Student: The target is a bacterial thioredoxin family protein, with this sequence: MEIKVLGTGCPNCITLEKRVQRAVKESGIIANITKIEDIEKIMEYDVMSTPALVIDEKILIKGRVPSVDEIKELLNNKVISFNPQIRT

The starting minibinder is: SKERIREALEEVVEDVMKIEDEGSFMDDAQLLMVRFVKENMPGYKEEKIRYLIDKIKEKLKNVKNENGKFLTLEEGRERLREVRDFVLEVINQ

The two are predicted to dock like this:
């Protein structure tokens, strides 16, 4: 599982990274957490706001910092595939 | 046309000025302004485009003041105005 935190070092980006680290630890999953801090690389994801949370190349959160519990739910949904219509 | 580019710039700047979240203002401003320059100035030399992008990154960089605090919303908005003026200068060439 690849988790990317998009942001150039803003206060919200720092908080998001910390919460992601905690959520992964508490979930007990194996994940690689990477920061993408270059704005031009961030733009390759076509997001209009930061921070952004990307899991396995899917943008799940943009423009806000989710709680640790919300991130844990997102991680769990990726493992189980939450979309009942098998969306790609 | 230069007039359409100026109008688009004013719209983007106005949209960025509406951002009230201090914790994301500088990143979001950077994102929107770099996107504007890349998408709305195709008739300009790549050297000028790179100059503007580097200026945007420099002026809207997340920095801490002398007290170890990030810039306030008002300070970020002033940085955005400086960036707007740089972009306008290139547009008007």

Tutor: All structures and binding effects here come from computation, not measurement.

Student: What does D27Y do to the binder?

Tutor: Predicted affinity holds steady. D27, on helix 2, hydrogen-bonds to target T8. Tyrosine gives that up but lies against target G7, I39 and I42, so new packing may offset lost polar contacts. The starting design remains the current lead.

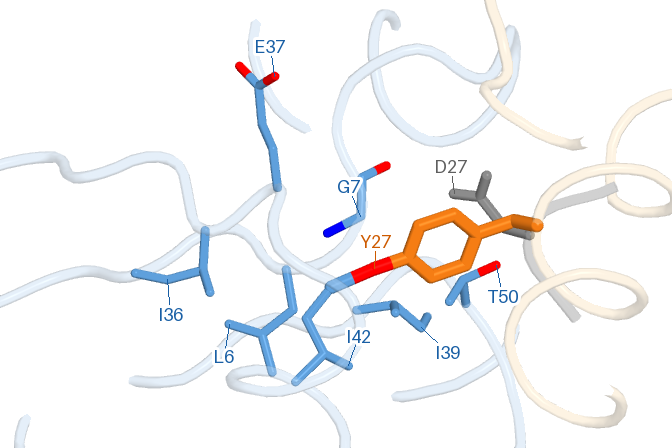
D27Y near target G7, I39, I42 and T50, with the old side chain gray, the new one orange and target residues blue. Dashes in these pictures mark polar contacts in a single prediction; the discussion ignores those that don't recur across predictions.

Student: What about G23K, D27L and R50E together?

Tutor: That is a predicted loss. The mutant has no reliable bound structure, so its contacts are unknown. R50 normally forms a salt bridge with target E40, which glutamate might repel, but any of these mutations could contribute.

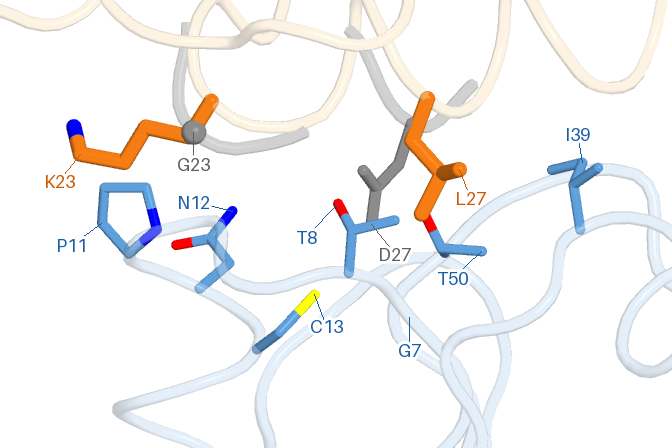
D27L and G23K near target T8, N12 and T50.

Student: And D21I?

Tutor: Predicted binding is essentially unchanged. This loop position trades a hydrogen bond to target N12 for a glancing touch, suggesting the bond is dispensable. D21 stays.

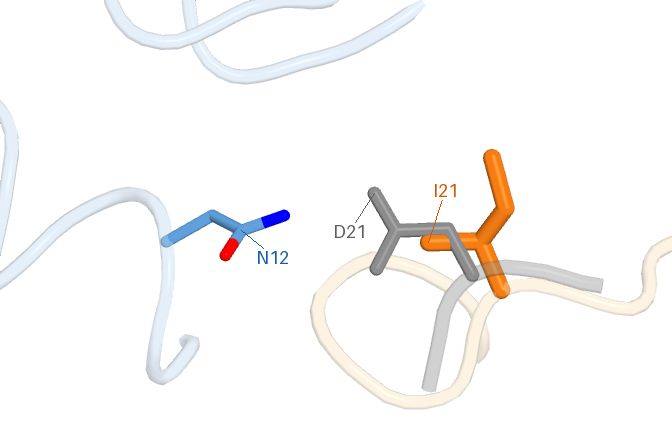
D21I beside target N12.

Student: How does K57I fare?

Tutor: It is expected to bind about equally and is not kept. On helix 3, isoleucine retains packing against target I39 but loses lysine's salt bridges to target D38 and E40. A new bridge from binder R35 to target D46 may compensate.

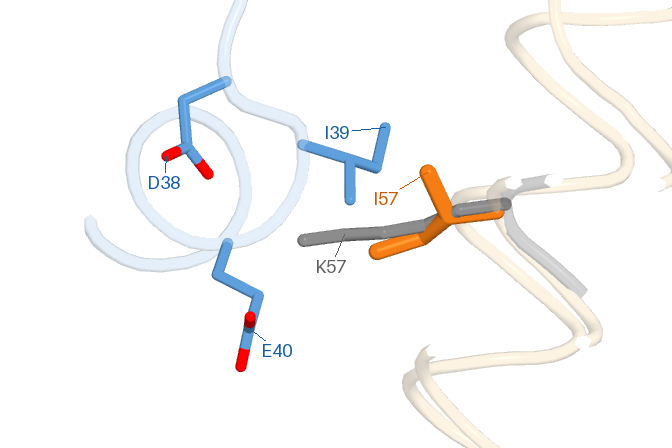
K57I beside target D38, I39 and E40.

Student: What happens with K18A, D27S and R50Q?

Tutor: Predicted affinity rises sharply, making this mutant the current lead. Serine preserves the hydrogen bonds to target T8 and adds one to target T50, while binder N62 gains a bond to T8's backbone. A small, neutral hydroxyl may suit this polar spot better than a carboxylate. Q50 gives up the salt bridge to target E40, and position 18 has no lasting contact either way. No mutation can take sole credit.

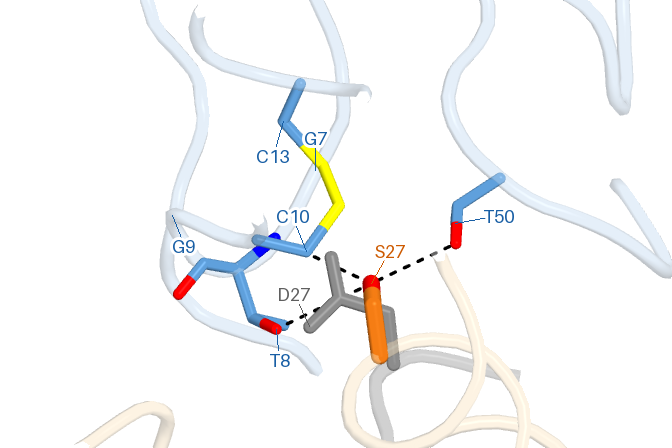
D27S among target T8, C10 and T50.

Student: And S27N, R35L and F70Y on that lead?

Tutor: They are predicted to impair binding severely, with no dependable placement on the target. At stake are S27's hydrogen bonds, R35's salt bridge to target D46, and F70's packing against target P11 and I14, but their effects cannot be separated.

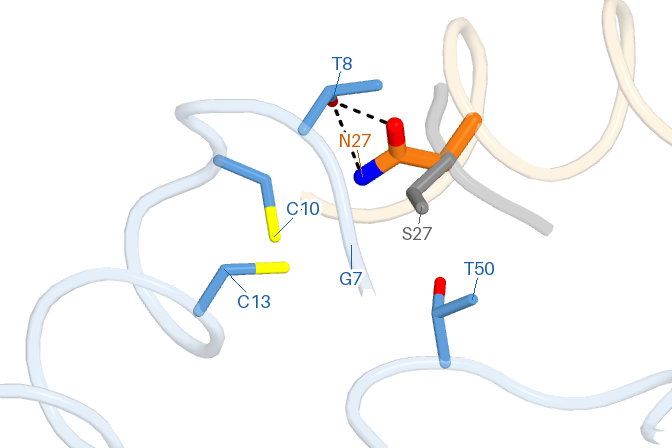
S27N near target T8, C10 and T50.

Student: What about G23I, S24Y and F70W?

Tutor: This mutant is expected to be a much weaker binder, and its bound arrangement is uncertain. In the lead, G23 forms a backbone-to-backbone hydrogen bond with target N12, S24 rests against N12, and F70 covers target P11 and I14. Bulkier residues might crowd these loops.

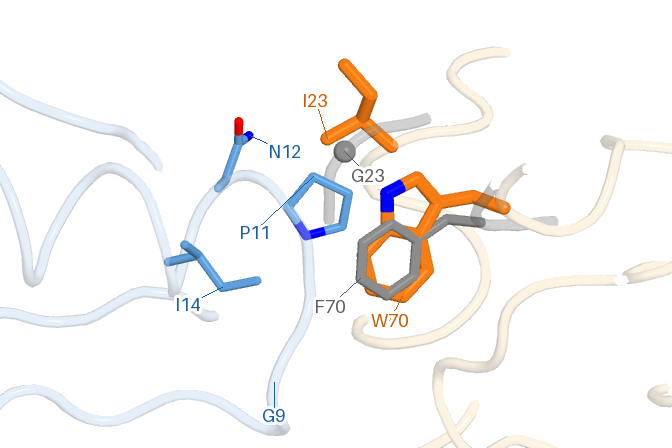
F70W and G23I near target P11, N12 and I14.

Student: What do V63P and L71Y do?

Tutor: They leave predicted affinity level, so neither is kept. Proline brings new packing against target C10, while binder N62 loses its contacts with target T8 and G9. Neither residue at position 71 engages the target consistently.

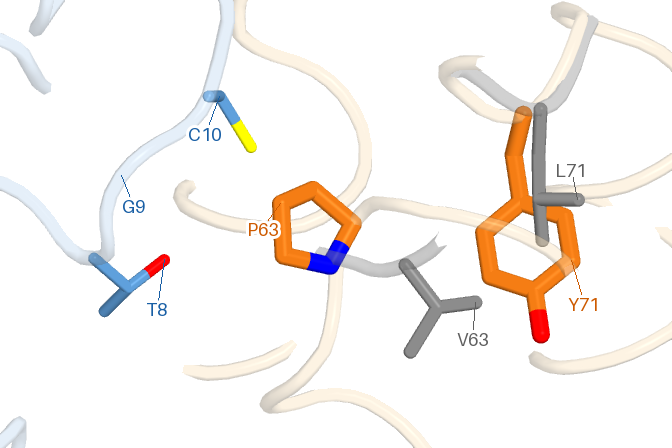
V63P and L71Y with target T8, G9 and C10.

Student: How does D21I behave in the current lead?

Tutor: Again there is no clear predicted change, and D21 stays. Isoleucine loses the hydrogen bond and merely brushes target N12 and G63.

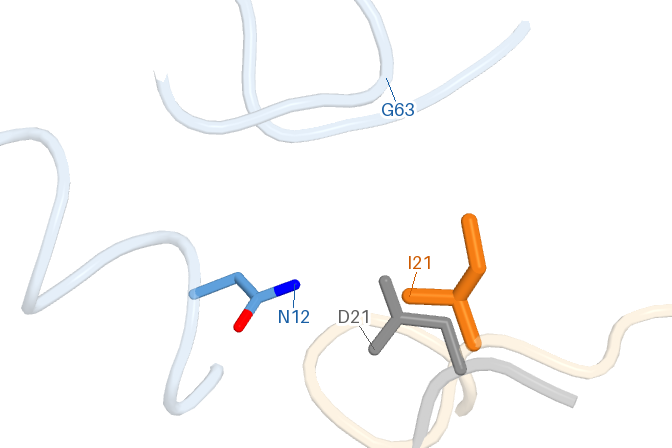
D21I near target N12 and G63.

Student: And V34I, R35K and F70G?

Tutor: Predicted affinity falls. I34 still meets target I39 and M43, but K35 loses arginine's contacts with target M43 and D46, and glycine removes the ring covering target P11 and I14. Binder K38's salt bridge to target E40 also goes. Lost hydrophobic cover and charge pairing could both matter.

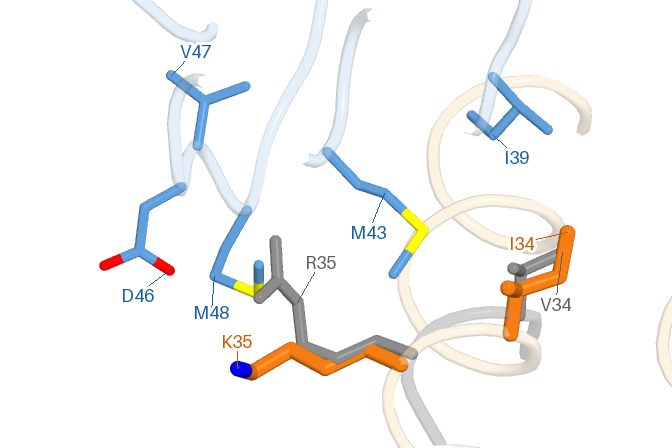
R35K and V34I near target I39, M43, D46 and M48.

Student: What comes of D21V, G23S and Q30M?

Tutor: A large predicted loss. V21 lets go of target N12, S23 contacts target P11 and N12 without glycine's backbone pairing, and M30 keeps target I39 but leaves T8. Binder S27 and D28 also lose hydrogen bonds, to target T8 and the T50 backbone respectively, suggesting a disturbed polar network.

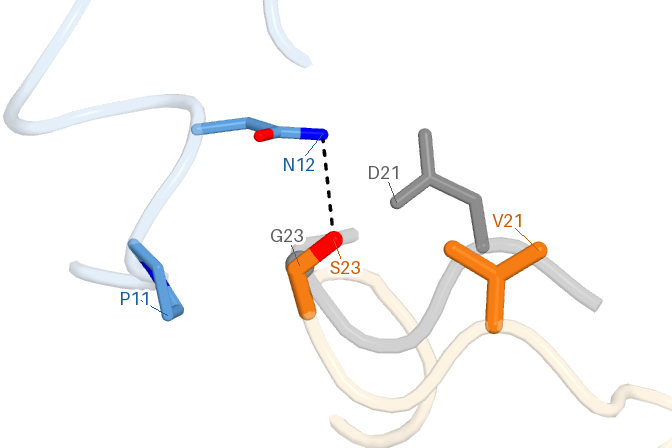
G23S and D21V beside target P11 and N12.

Student: What about Q30L, Q50R and E66P?

Tutor: Predicted binding is comparable, and the lead stands. Leucine touches target T8 and I39 as glutamine does, and position 66 stays unengaged. R50 restores the salt bridge to target E40, perhaps balancing losses such as binder S27's bond to the target T8 backbone.

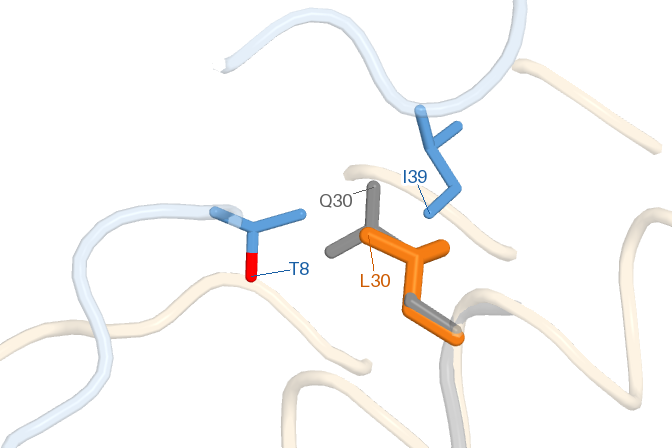
Q30L beside target T8 and I39.

Student: And S27T with G43D?

Tutor: The pair is predicted to diminish binding greatly. Threonine still hydrogen-bonds to target T8 but loses serine's bonds to that residue's backbone and to target T50. Its extra methyl may misalign the hydroxyl. Position 43 of the binder has no stable target contact, though replacing glycine could strain the fold.

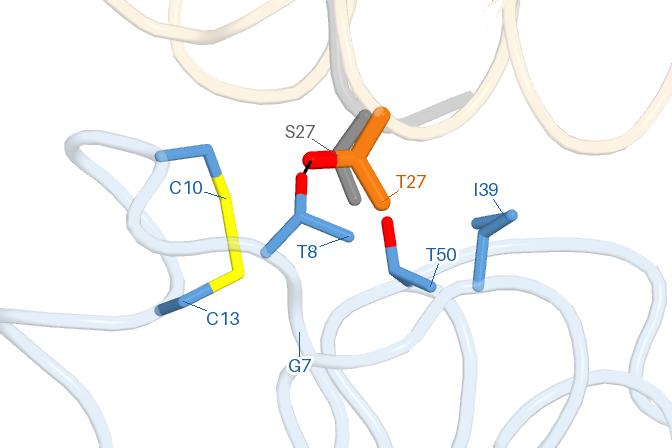
S27T among target T8, C10 and T50.

Student: How do E3N and V63P fare?

Tutor: They give a predicted gain, and both enter the current lead. Neither position holds a steady target contact before or after, and binder N62 loses its contacts with target T8 and G9. The contacts do not explain this result.

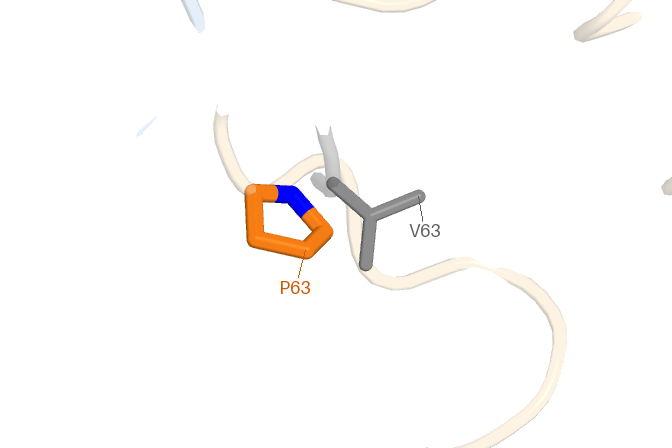
V63P, with no target residue near enough to draw.

Student: What about M26W and K57M?

Tutor: Predicted affinity falls steeply, and no trustworthy complex emerges. M26 only grazes target C10, while K57 pairs with target D38 and E40. Since K57I loses those bridges without a predicted penalty in the starting design, tryptophan's bulk is a plausible but unproven cause.

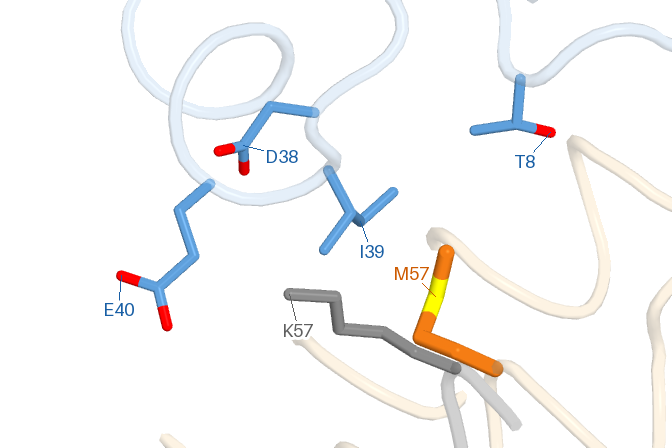
K57M near target D38, I39 and E40.

Student: What does V34A do?

Tutor: It is predicted to boost binding and joins the current lead. Alanine retains valine's contacts with target I39 and M43. Binder R35 gains hydrogen bonds to the backbone of target M43 and Y45, binder K38 settles against M43, and binder D54 no longer sits near the like-charged target E40. The smaller side chain may let helix 2 fit more snugly.

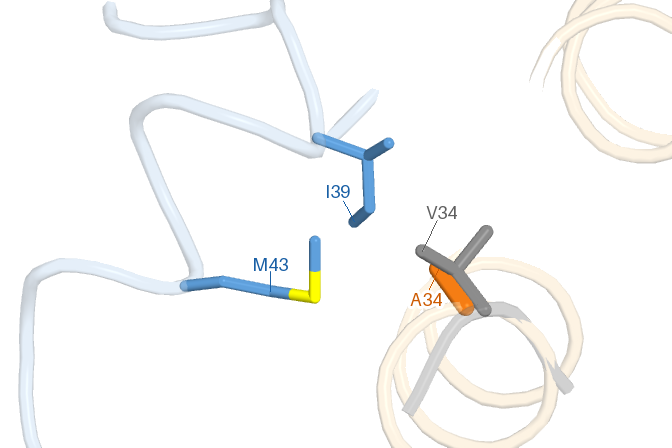
V34A beside target I39 and M43.

Student: And L31F?

Tutor: This mutant is expected to be a far weaker binder. Phenylalanine meets target I39, V47, M48 and S49 just as leucine does. However, binder M26 loses target C10, S27 loses the target T8 backbone, and A34 loses target I39. The larger ring may push helix 2 out of position.

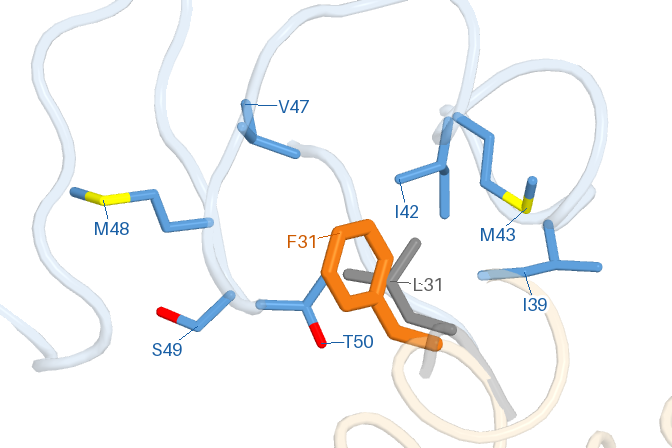
L31F among target I39, V47, M48 and S49.

Student: Which design is best overall?

Tutor: The one carrying E3N, K18A, D27S, V34A, R50Q and V63P, with a large predicted gain over the start and a confidently modelled interface: SKNRIREALEEVVEDVMAIEDEGSFMSDAQLLMARFVKENMPGYKEEKIQYLIDKIKEKLKNPKNENGKFLTLEEGRERLREVRDFVLEVINQ

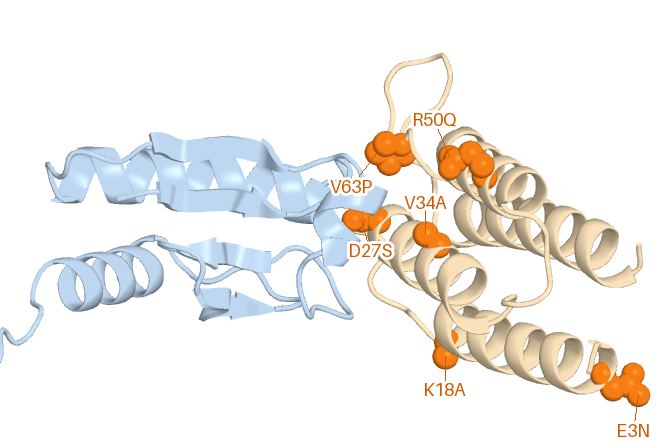
The final complex, with the target pale blue, the binder pale orange and side chains differing from the start as orange spheres.

Student: What does this target want from a binder?

Tutor: The predictions favor an interface carried by helix 2. At its polar end, S27 and D28 hydrogen-bond to the target's T8 and T50 site. Further along, modest hydrophobic side chains, L31 and A34, fit the patch around target I39, M43 and M48, while R35 reaches the target backbone. In the binder's loops, G23 pairs with target N12 and aromatic F70 covers target P11 and I14, though neither is varied alone.

Positive K38 and K57 complement the acidic patch at target D38 and E40, but the salt bridges from binder positions 50 and 57 appear expendable, as does D21's hydrogen bond. The predictions most directly disfavor phenylalanine at 31. Combined mutants also argue, less certainly, against replacing G23 or F70, placing tryptophan at 26, or exchanging S27 for threonine or asparagine.